# Side-chain swaps in a minibinder against a putative lumazine-binding protein

The target is a putative lumazine-binding protein from Imperialibacter.

Target sequence: MNTNISNIMMTVFGTMVFSIAQGQETGVEEVKKTIMQFATGADYQDSIILEEVLDANFTVVMNRLFGSEGVAIMPREVYLAKIKNKEFGGDKREVTISNVTINGNTANALVSFKGSKMTFVSTLLLVLTREDKWKLVADLPNVI

Starting binder: MSAEELKRILRRMYERMDPDEQEEFERFFREAFGEDIDGGNPPANVDDPEKLEKLRELLLRFGY

Predicted starting complex, target first:
């Protein structure tokens, strides 16, 4: 009698929690996958991976990074050139993704890239394309 | 970011580089400042705005 009641309660509770989490998890997991591809592309200096996940208008937006006076931007093609010439990337980083928020066909995330030499914590901005692919449009890094 | 924080970031980055990275960084440092790096310390008179900008560019190049 207690076993039957416990099984019913666990089944109903587990099903309800799974259904709610599955709906939110599907969108968030796709964003996280794109972010992990971005990290992998940079860490392995793989411009092919990066070209797949960076929007044509992707920029690195550095506001007062290392104590500079203001905003500097780096367009996608400059970023990719620095990856290709080994100036950027190449350090296998520990990636922690938090605060993923989806707003229609846009998303943002707070991402820690813990490297051997430095840790960057970035706000990443993403868009869902008409082909249903998430791509990065901005990286706003802060150094820790 | 304070000057002390910037100095700490430079020293930490430099000390964690492997020997090949250190040798490359040392060449860029000498080209930028006309002096050899001393134990991961910033260049002389780093409060000079032009030197600060060069140091930030090196930190970005070797850290990002």
């Amino acid at each position: 009698m207690n076993t039957n009641i416990s099984n019913i309660m666990m089944t109903v509770f587990g099903t309800m929690v799974f259904s709610i989490a599955q709906g939110q998890e599907t969108g968030v997991e796709e964003v996280k996958k794109t972010i992990m591809q971005f990290a992998t592309g940079a860490d392995y200096q793989d411009s092919i991976i990066l070209e797949e996940v960076l929007d044509a208008n992707f920029t690195v937006v550095m506001n007062r990074l290392f104590g500079s006076e203001g905003v500097a931007i780096m367009p996608r093609e400059v970023y990719l050139a620095k990856i290709k010439n080994k100036e950027f990337g190449g350090d296998k980083r520990e990636v922690t993704i938090s605060n993923v928020t989806i707003n229609g066909n846009t998303a943002n995330a707070l991402v820690s890239f813990k490297g051997s030499k430095m840790t960057f914590v970035s706000t990443l901005l993403l868009v869902l394309t008409r082909e249903d692919k998430w791509k990065l449009v901005a990286d706003l890094p802060n150094v820790i | 970011m304070s000057a002390e924080e910037l100095k700490r970031i430079l020293r930490r980055m430099y000390e964690r580089m492997d020997p090949d990275e250190q040798e490359e960084f040392e060449r860029f440092f000498r080209e930028a400042f006309g002096e050899d790096i001393d134990g991961g310390n910033p260049p002389a008179n780093v409060d000079d705005p032009e030197k600060l900008e060069k140091l930030r560019e090196l930190l970005l190049r070797f850290g990002y």

All structures and outcomes here are computed predictions, and none has been checked by experiment.

1. How does the starting binder, the first parent, fare with methionine in place of Ile9 and arginine in place of Phe62? The pair is strongly disfavored by the calculation. In the parent, Ile9 on helix 1 rests against target Val143, while Phe62 on helix 3 grazes target Lys117. The variant has no reliable bound position. Arginine might repel that lysine, but neither swap can be singled out.

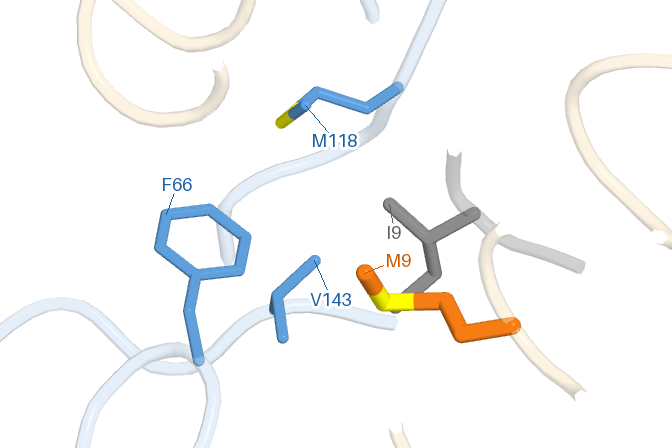
Methionine (orange) in place of binder Ile9 (gray), with target Phe66, Met118 and Val143 (blue). Each close-up shows one of several predicted models, with close polar atoms joined by dashes; a bond that most other predictions lack is treated as absent in the text.

2. What comes of tyrosine in place of Met1 and valine in place of Phe62? This design underperforms badly in silico. Met1, at the binder's tip, touches only target Phe66, whereas tyrosine spreads over target Arg64 through Gly67 and Val143. Val62 settles against target Lys117 and Met118, and binder Ile9 loses Val143. The contacts do not explain so large a setback, and a wider footprint is no guarantee of improvement.

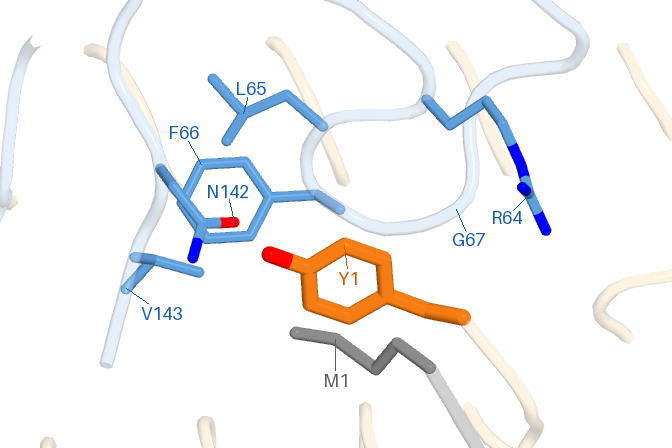
Tyrosine in place of binder Met1, with target Arg64, Leu65, Phe66, Gly67 and Val143.

3. What does valine in place of Met13 do in helix 1? It is predicted to stabilize the complex, and this design becomes the parent. Like methionine, valine lies against target Lys117 and Met118. Elsewhere, binder Arg56 gains a hydrogen bond to target Ser68 and binder Leu60 reaches target Phe120, while binder Ile9 and Leu59 leave target Val143 and Met118, respectively. The shorter side chain may let helix 3 seat better.

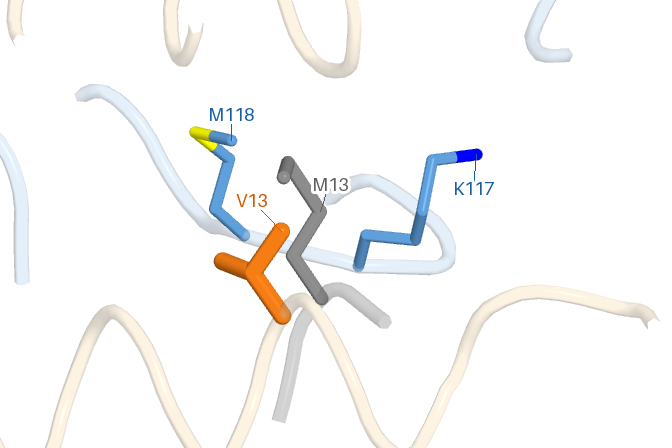
Valine in place of binder Met13, with target Lys117 and Met118.

4. How does the binder's tail respond to tyrosine in place of Gly63 and glutamate in place of Tyr64? The swaps are predicted to be highly deleterious. Tyr64 nestles among target Val60, Tyr79, Phe88 and Phe120, with hydrogen bonds to Asp139 and the Gly89 backbone. Tyr63 takes over these contacts except the backbone bond, and Glu64 only skims the surface. Binder Arg56 trades target Ser68 for nearby backbone bonds, and binder Pro49 and Leu52 leave target Glu69 and Gly67. Filling the pocket from one residue earlier may pull helix 3 out of position.

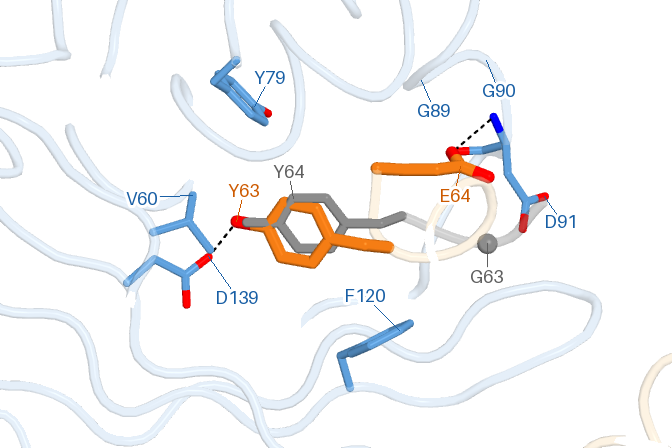
Tyrosine in place of binder Gly63 and glutamate in place of Tyr64, with target Val60, Tyr79, Gly89, Phe120 and Asp139.

5. What happens with lysine in place of Arg56 in helix 3? The calculation disfavors it. Lysine keeps the positive charge and the contact with target Phe66, but neither touches nor hydrogen-bonds to target Ser68. Arginine's longer reach and branched tip probably matter here, and a new contact between binder Tyr64 and target Pro141 does not compensate.

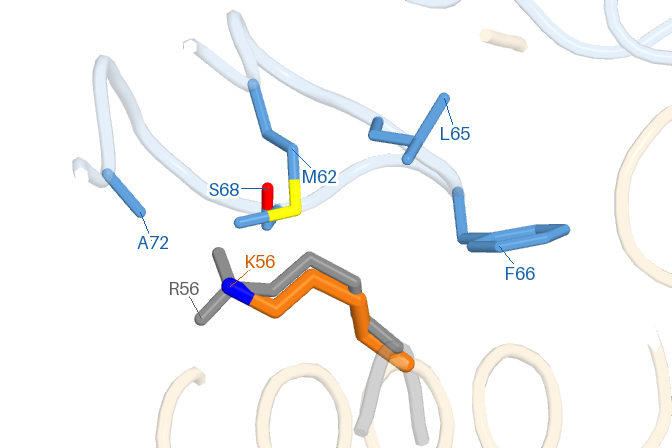
Lysine in place of binder Arg56, with target Phe66 and Ser68.

6. And serine in place of Leu59, one turn along the helix? This swap is predicted to destabilize the complex severely. Leucine sits against the ring of target Phe66, and with serine the binder cannot be placed with confidence. A small polar group is presumably poor cover for that greasy surface.

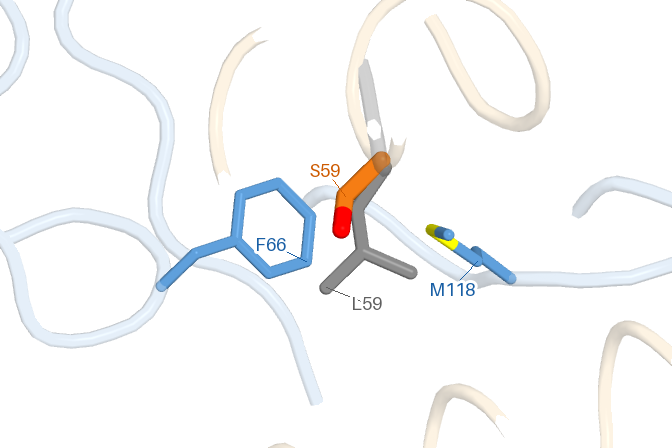
Serine in place of binder Leu59, with target Phe66 and Met118.

7. What follows from isoleucine in place of Leu6 and valine in place of Tyr64? In silico, the variant underperforms the parent by a wide margin. Leu6 on helix 1 leans on target Phe66, which isoleucine merely brushes. Val64 retains target Phe88, Phe120 and the Gly89 backbone bond but gives up Val60, Tyr79 and Asp139. Binder Arg56 also loses its bond to target Ser68. An underfilled pocket is a likely cause, though both swaps may contribute.

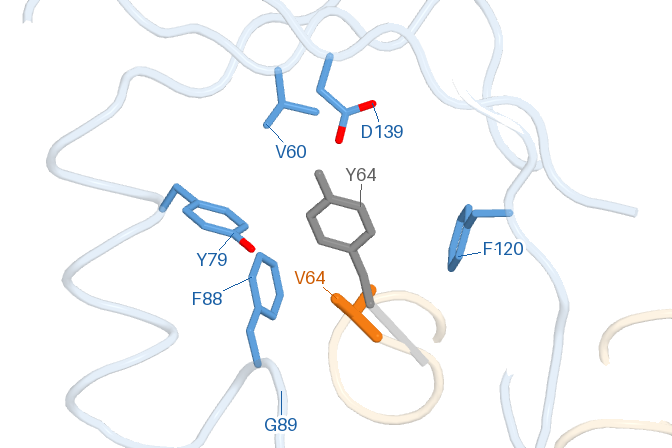
Valine in place of binder Tyr64, with target Val60, Tyr79, Phe88, Gly89, Phe120 and Asp139.

8. How do tyrosine in place of Glu21 and isoleucine in place of Leu60 fare? Together they are heavily disfavored by the calculation. Glu21 on helix 2 forms a salt bridge with target Lys117, and Leu60 on helix 3 meets target Phe66, Phe88 and Phe120. No dependable arrangement emerges for the variant. The missing charge, a poorer fit of isoleucine among the rings, or both could be responsible.

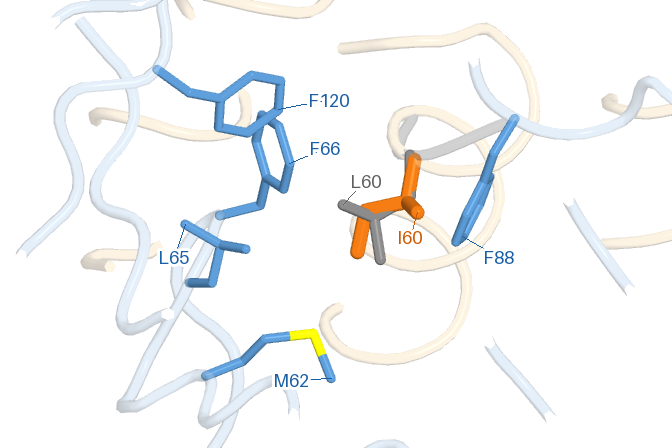
Isoleucine in place of binder Leu60, overlaid on the parent's pose, with target Phe66, Phe88 and Phe120.

9. What is the effect of leucine in place of Arg61? It is predicted to be very deleterious. From helix 3, arginine lies along target Glu87 and forms a salt bridge with it. Leucine cannot pair with that charge, which may be why the model finds no convincing complex.

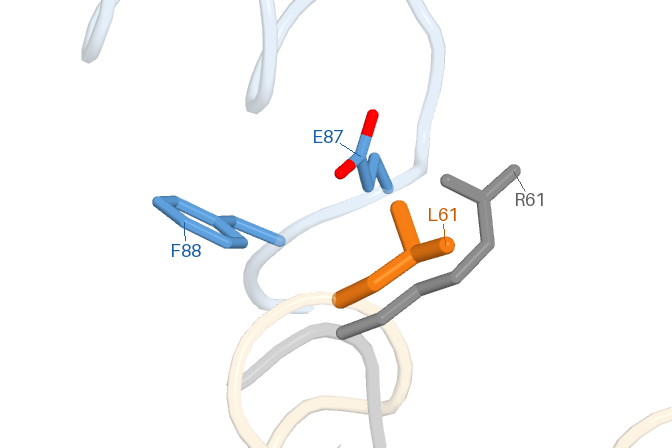
Leucine in place of binder Arg61, overlaid on the parent's pose, with target Glu87 and Phe88.

10. What about two aromatic swaps, phenylalanine in place of Arg12 and tyrosine in place of Leu59? They are predicted to destabilize the complex greatly. Arg12 on helix 1 hydrogen-bonds to the backbone of target Ile144, whereas phenylalanine has no side-chain donor and only grazes target Lys117. Tyr59 still meets target Phe66, but binder Leu60 loses that ring and binder Arg56 its bond to target Ser68. The lost bonds and crowding by tyrosine are both plausible causes.

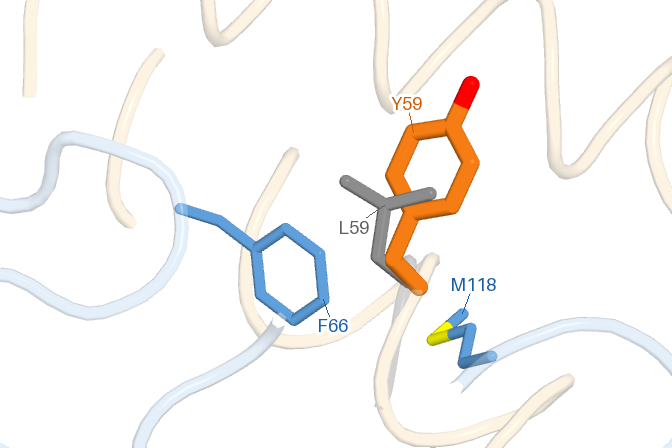
Tyrosine in place of binder Leu59, with target Phe66 and Met118.

11. How does arginine in place of Met1 compare with the parent? It underperforms in silico. Methionine lies on target Phe66, while arginine finds no lasting partner. Binder Arg16 gains a bond to the backbone of target Lys117, but binder Arg56 loses its bond to target Ser68. The charged tip may prefer water to the aromatic ring.

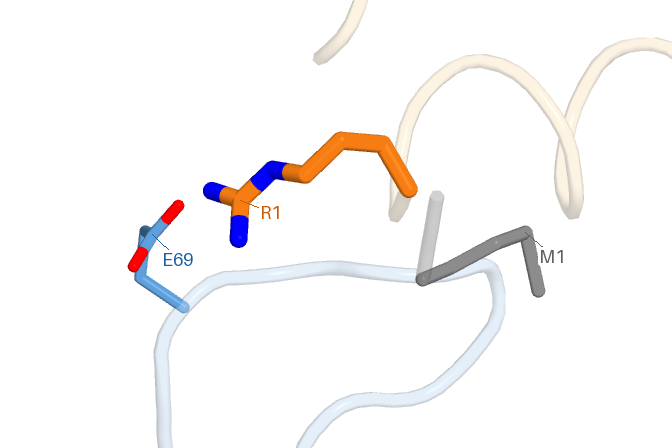
Arginine in place of binder Met1, with the parent overlaid on the new pose and target Glu69 drawn.

12. What does glycine in place of Leu60 do? The calculation disfavors it sharply. The side chain that touches target Phe66, Phe88 and Phe120 is gone, and the binder's placement becomes uncertain. Glycine probably leaves a hole in this hydrophobic cluster and may also loosen helix 3.

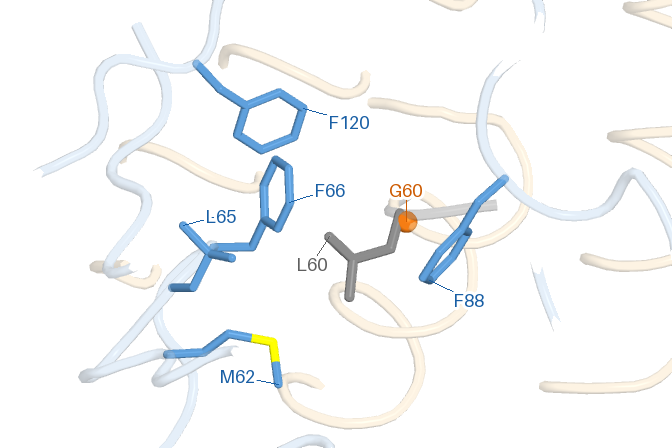
Glycine in place of binder Leu60, overlaid on the parent's pose, with target Phe66, Phe88 and Phe120.

13. What results from lysine in place of Arg11 and leucine in place of Phe28? The design outperforms the parent in silico, so both swaps are carried forward with Val13. These positions, on helices 1 and 2, have no persistent contact with the target before or after, so contacts do not explain the gain. An effect on the binder's own fold is possible, but neither swap can take the credit alone.

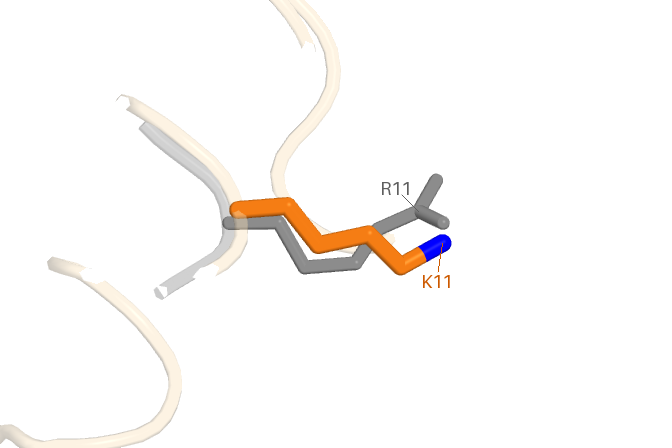
Lysine in place of binder Arg11, with no target residue near enough to draw.

14. How does this parent respond to leucine in place of Ile9 and glutamate in place of Arg30? The pair is predicted to be neutral and is not kept. Ile9 now rests on target Phe66, and leucine preserves that contact while adding target Val143. Binder Arg16 gains a bond to the backbone of target Lys117, and position 30 on helix 2 has no steady target partner either way. As in round 2, extra contacts need not mean a better design.

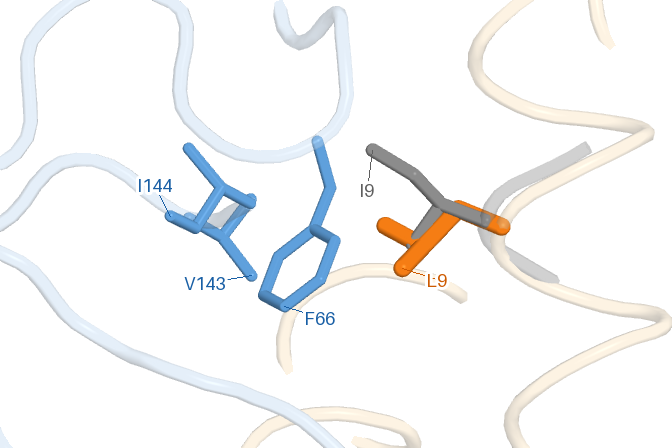
Leucine in place of binder Ile9, with target Phe66, Val143 and Ile144.

15. What happens with isoleucine in place of Leu59 and threonine in place of Gly63? The combination is predicted to destabilize the complex. Isoleucine keeps target Phe66, and threonine presses on target Met118 and Phe120, which glycine hardly reaches. However, binder Arg12, Val13 and Met17 lose their holds on target Ile144, Met118 and Lys117, respectively. Added bulk in the tail may lever helix 1 away.

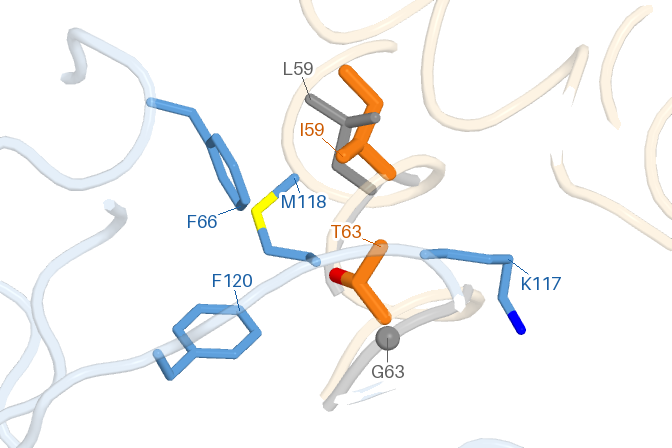
Isoleucine in place of binder Leu59 and threonine in place of Gly63, with target Phe66, Lys117, Met118 and Phe120.

16. What if threonine in place of Gly63 comes with lysine in place of Arg16? This pairing is disfavored by the calculation. On helix 1, lysine touches target Lys117 as arginine does, and threonine again meets target Met118 and Phe120. Binder Val13 once more loses Met118, and binder Arg56 loses its bond to target Ser68. Threonine is the common suspect in these two rounds, though it is never tried alone.

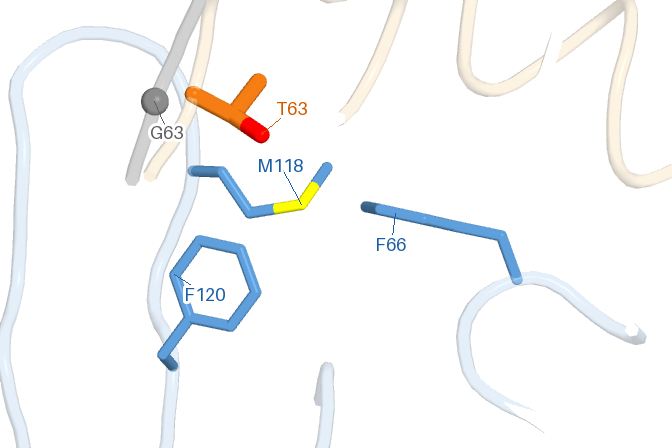
Threonine in place of binder Gly63, with target Phe66, Met118 and Phe120.

17. How does helix 1 take leucine in place of both Ile9 and Arg12? The variant greatly underperforms in silico. In the parent, these residues touch target Phe66 and bond to the target Ile144 backbone, respectively, but the variant yields no trustworthy pose. Since Leu9 belongs to the neutral pair of round 14, losing arginine's hydrogen bond is the likelier cause, consistent with round 10.

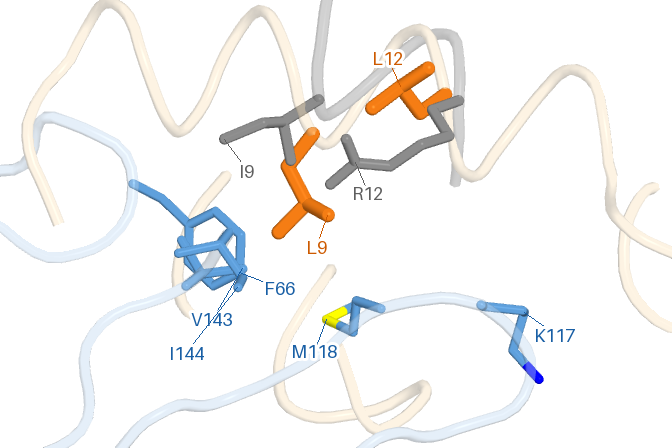
Leucine in place of binder Ile9 and Arg12, overlaid on the parent's pose, with target Phe66, Val143 and Ile144.

The best design overall comes from round 13 and carries lysine in place of Arg11, valine in place of Met13 and leucine in place of Phe28. It far outperforms the starting binder in silico, and its interface is predicted with confidence.

Final binder: MSAEELKRILKRVYERMDPDEQEEFERLFREAFGEDIDGGNPPANVDDPEKLEKLRELLLRFGY

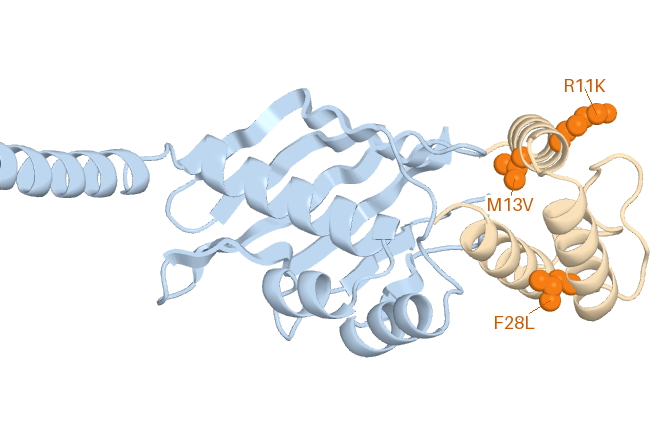
The final complex, with the target pale blue, the binder pale orange and side chains that differ from the start as orange spheres.

The predictions favor a binder that covers the target's aromatic surface with nonpolar side chains. Binder Met1, Leu6, Ile9 and Leu59 gather around target Phe66, and binder Leu60 links that ring to target Phe88 and Phe120. Tyrosine suits binder position 64, where it fills the neighboring pocket and bonds to target Asp139 and Gly89. Compact residues are preferred near target Met118: valine at binder position 13 and, less certainly, glycine at 63.

Around this core, the calculations favor binder arginines at 12 for the target Ile144 backbone, at 56 for target Ser68 and at 61 for target Glu87, plus glutamate at 21 for target Lys117. The evidence for positions 6, 9, 12, 21, 63 and 64 comes only from paired swaps. The predictions argue against shrinking binder Leu59 or Leu60, shifting or removing the terminal tyrosine, and giving up the salt bridges. Replacing binder Phe62 also deserves caution, since both pairs that do so are strongly disfavored.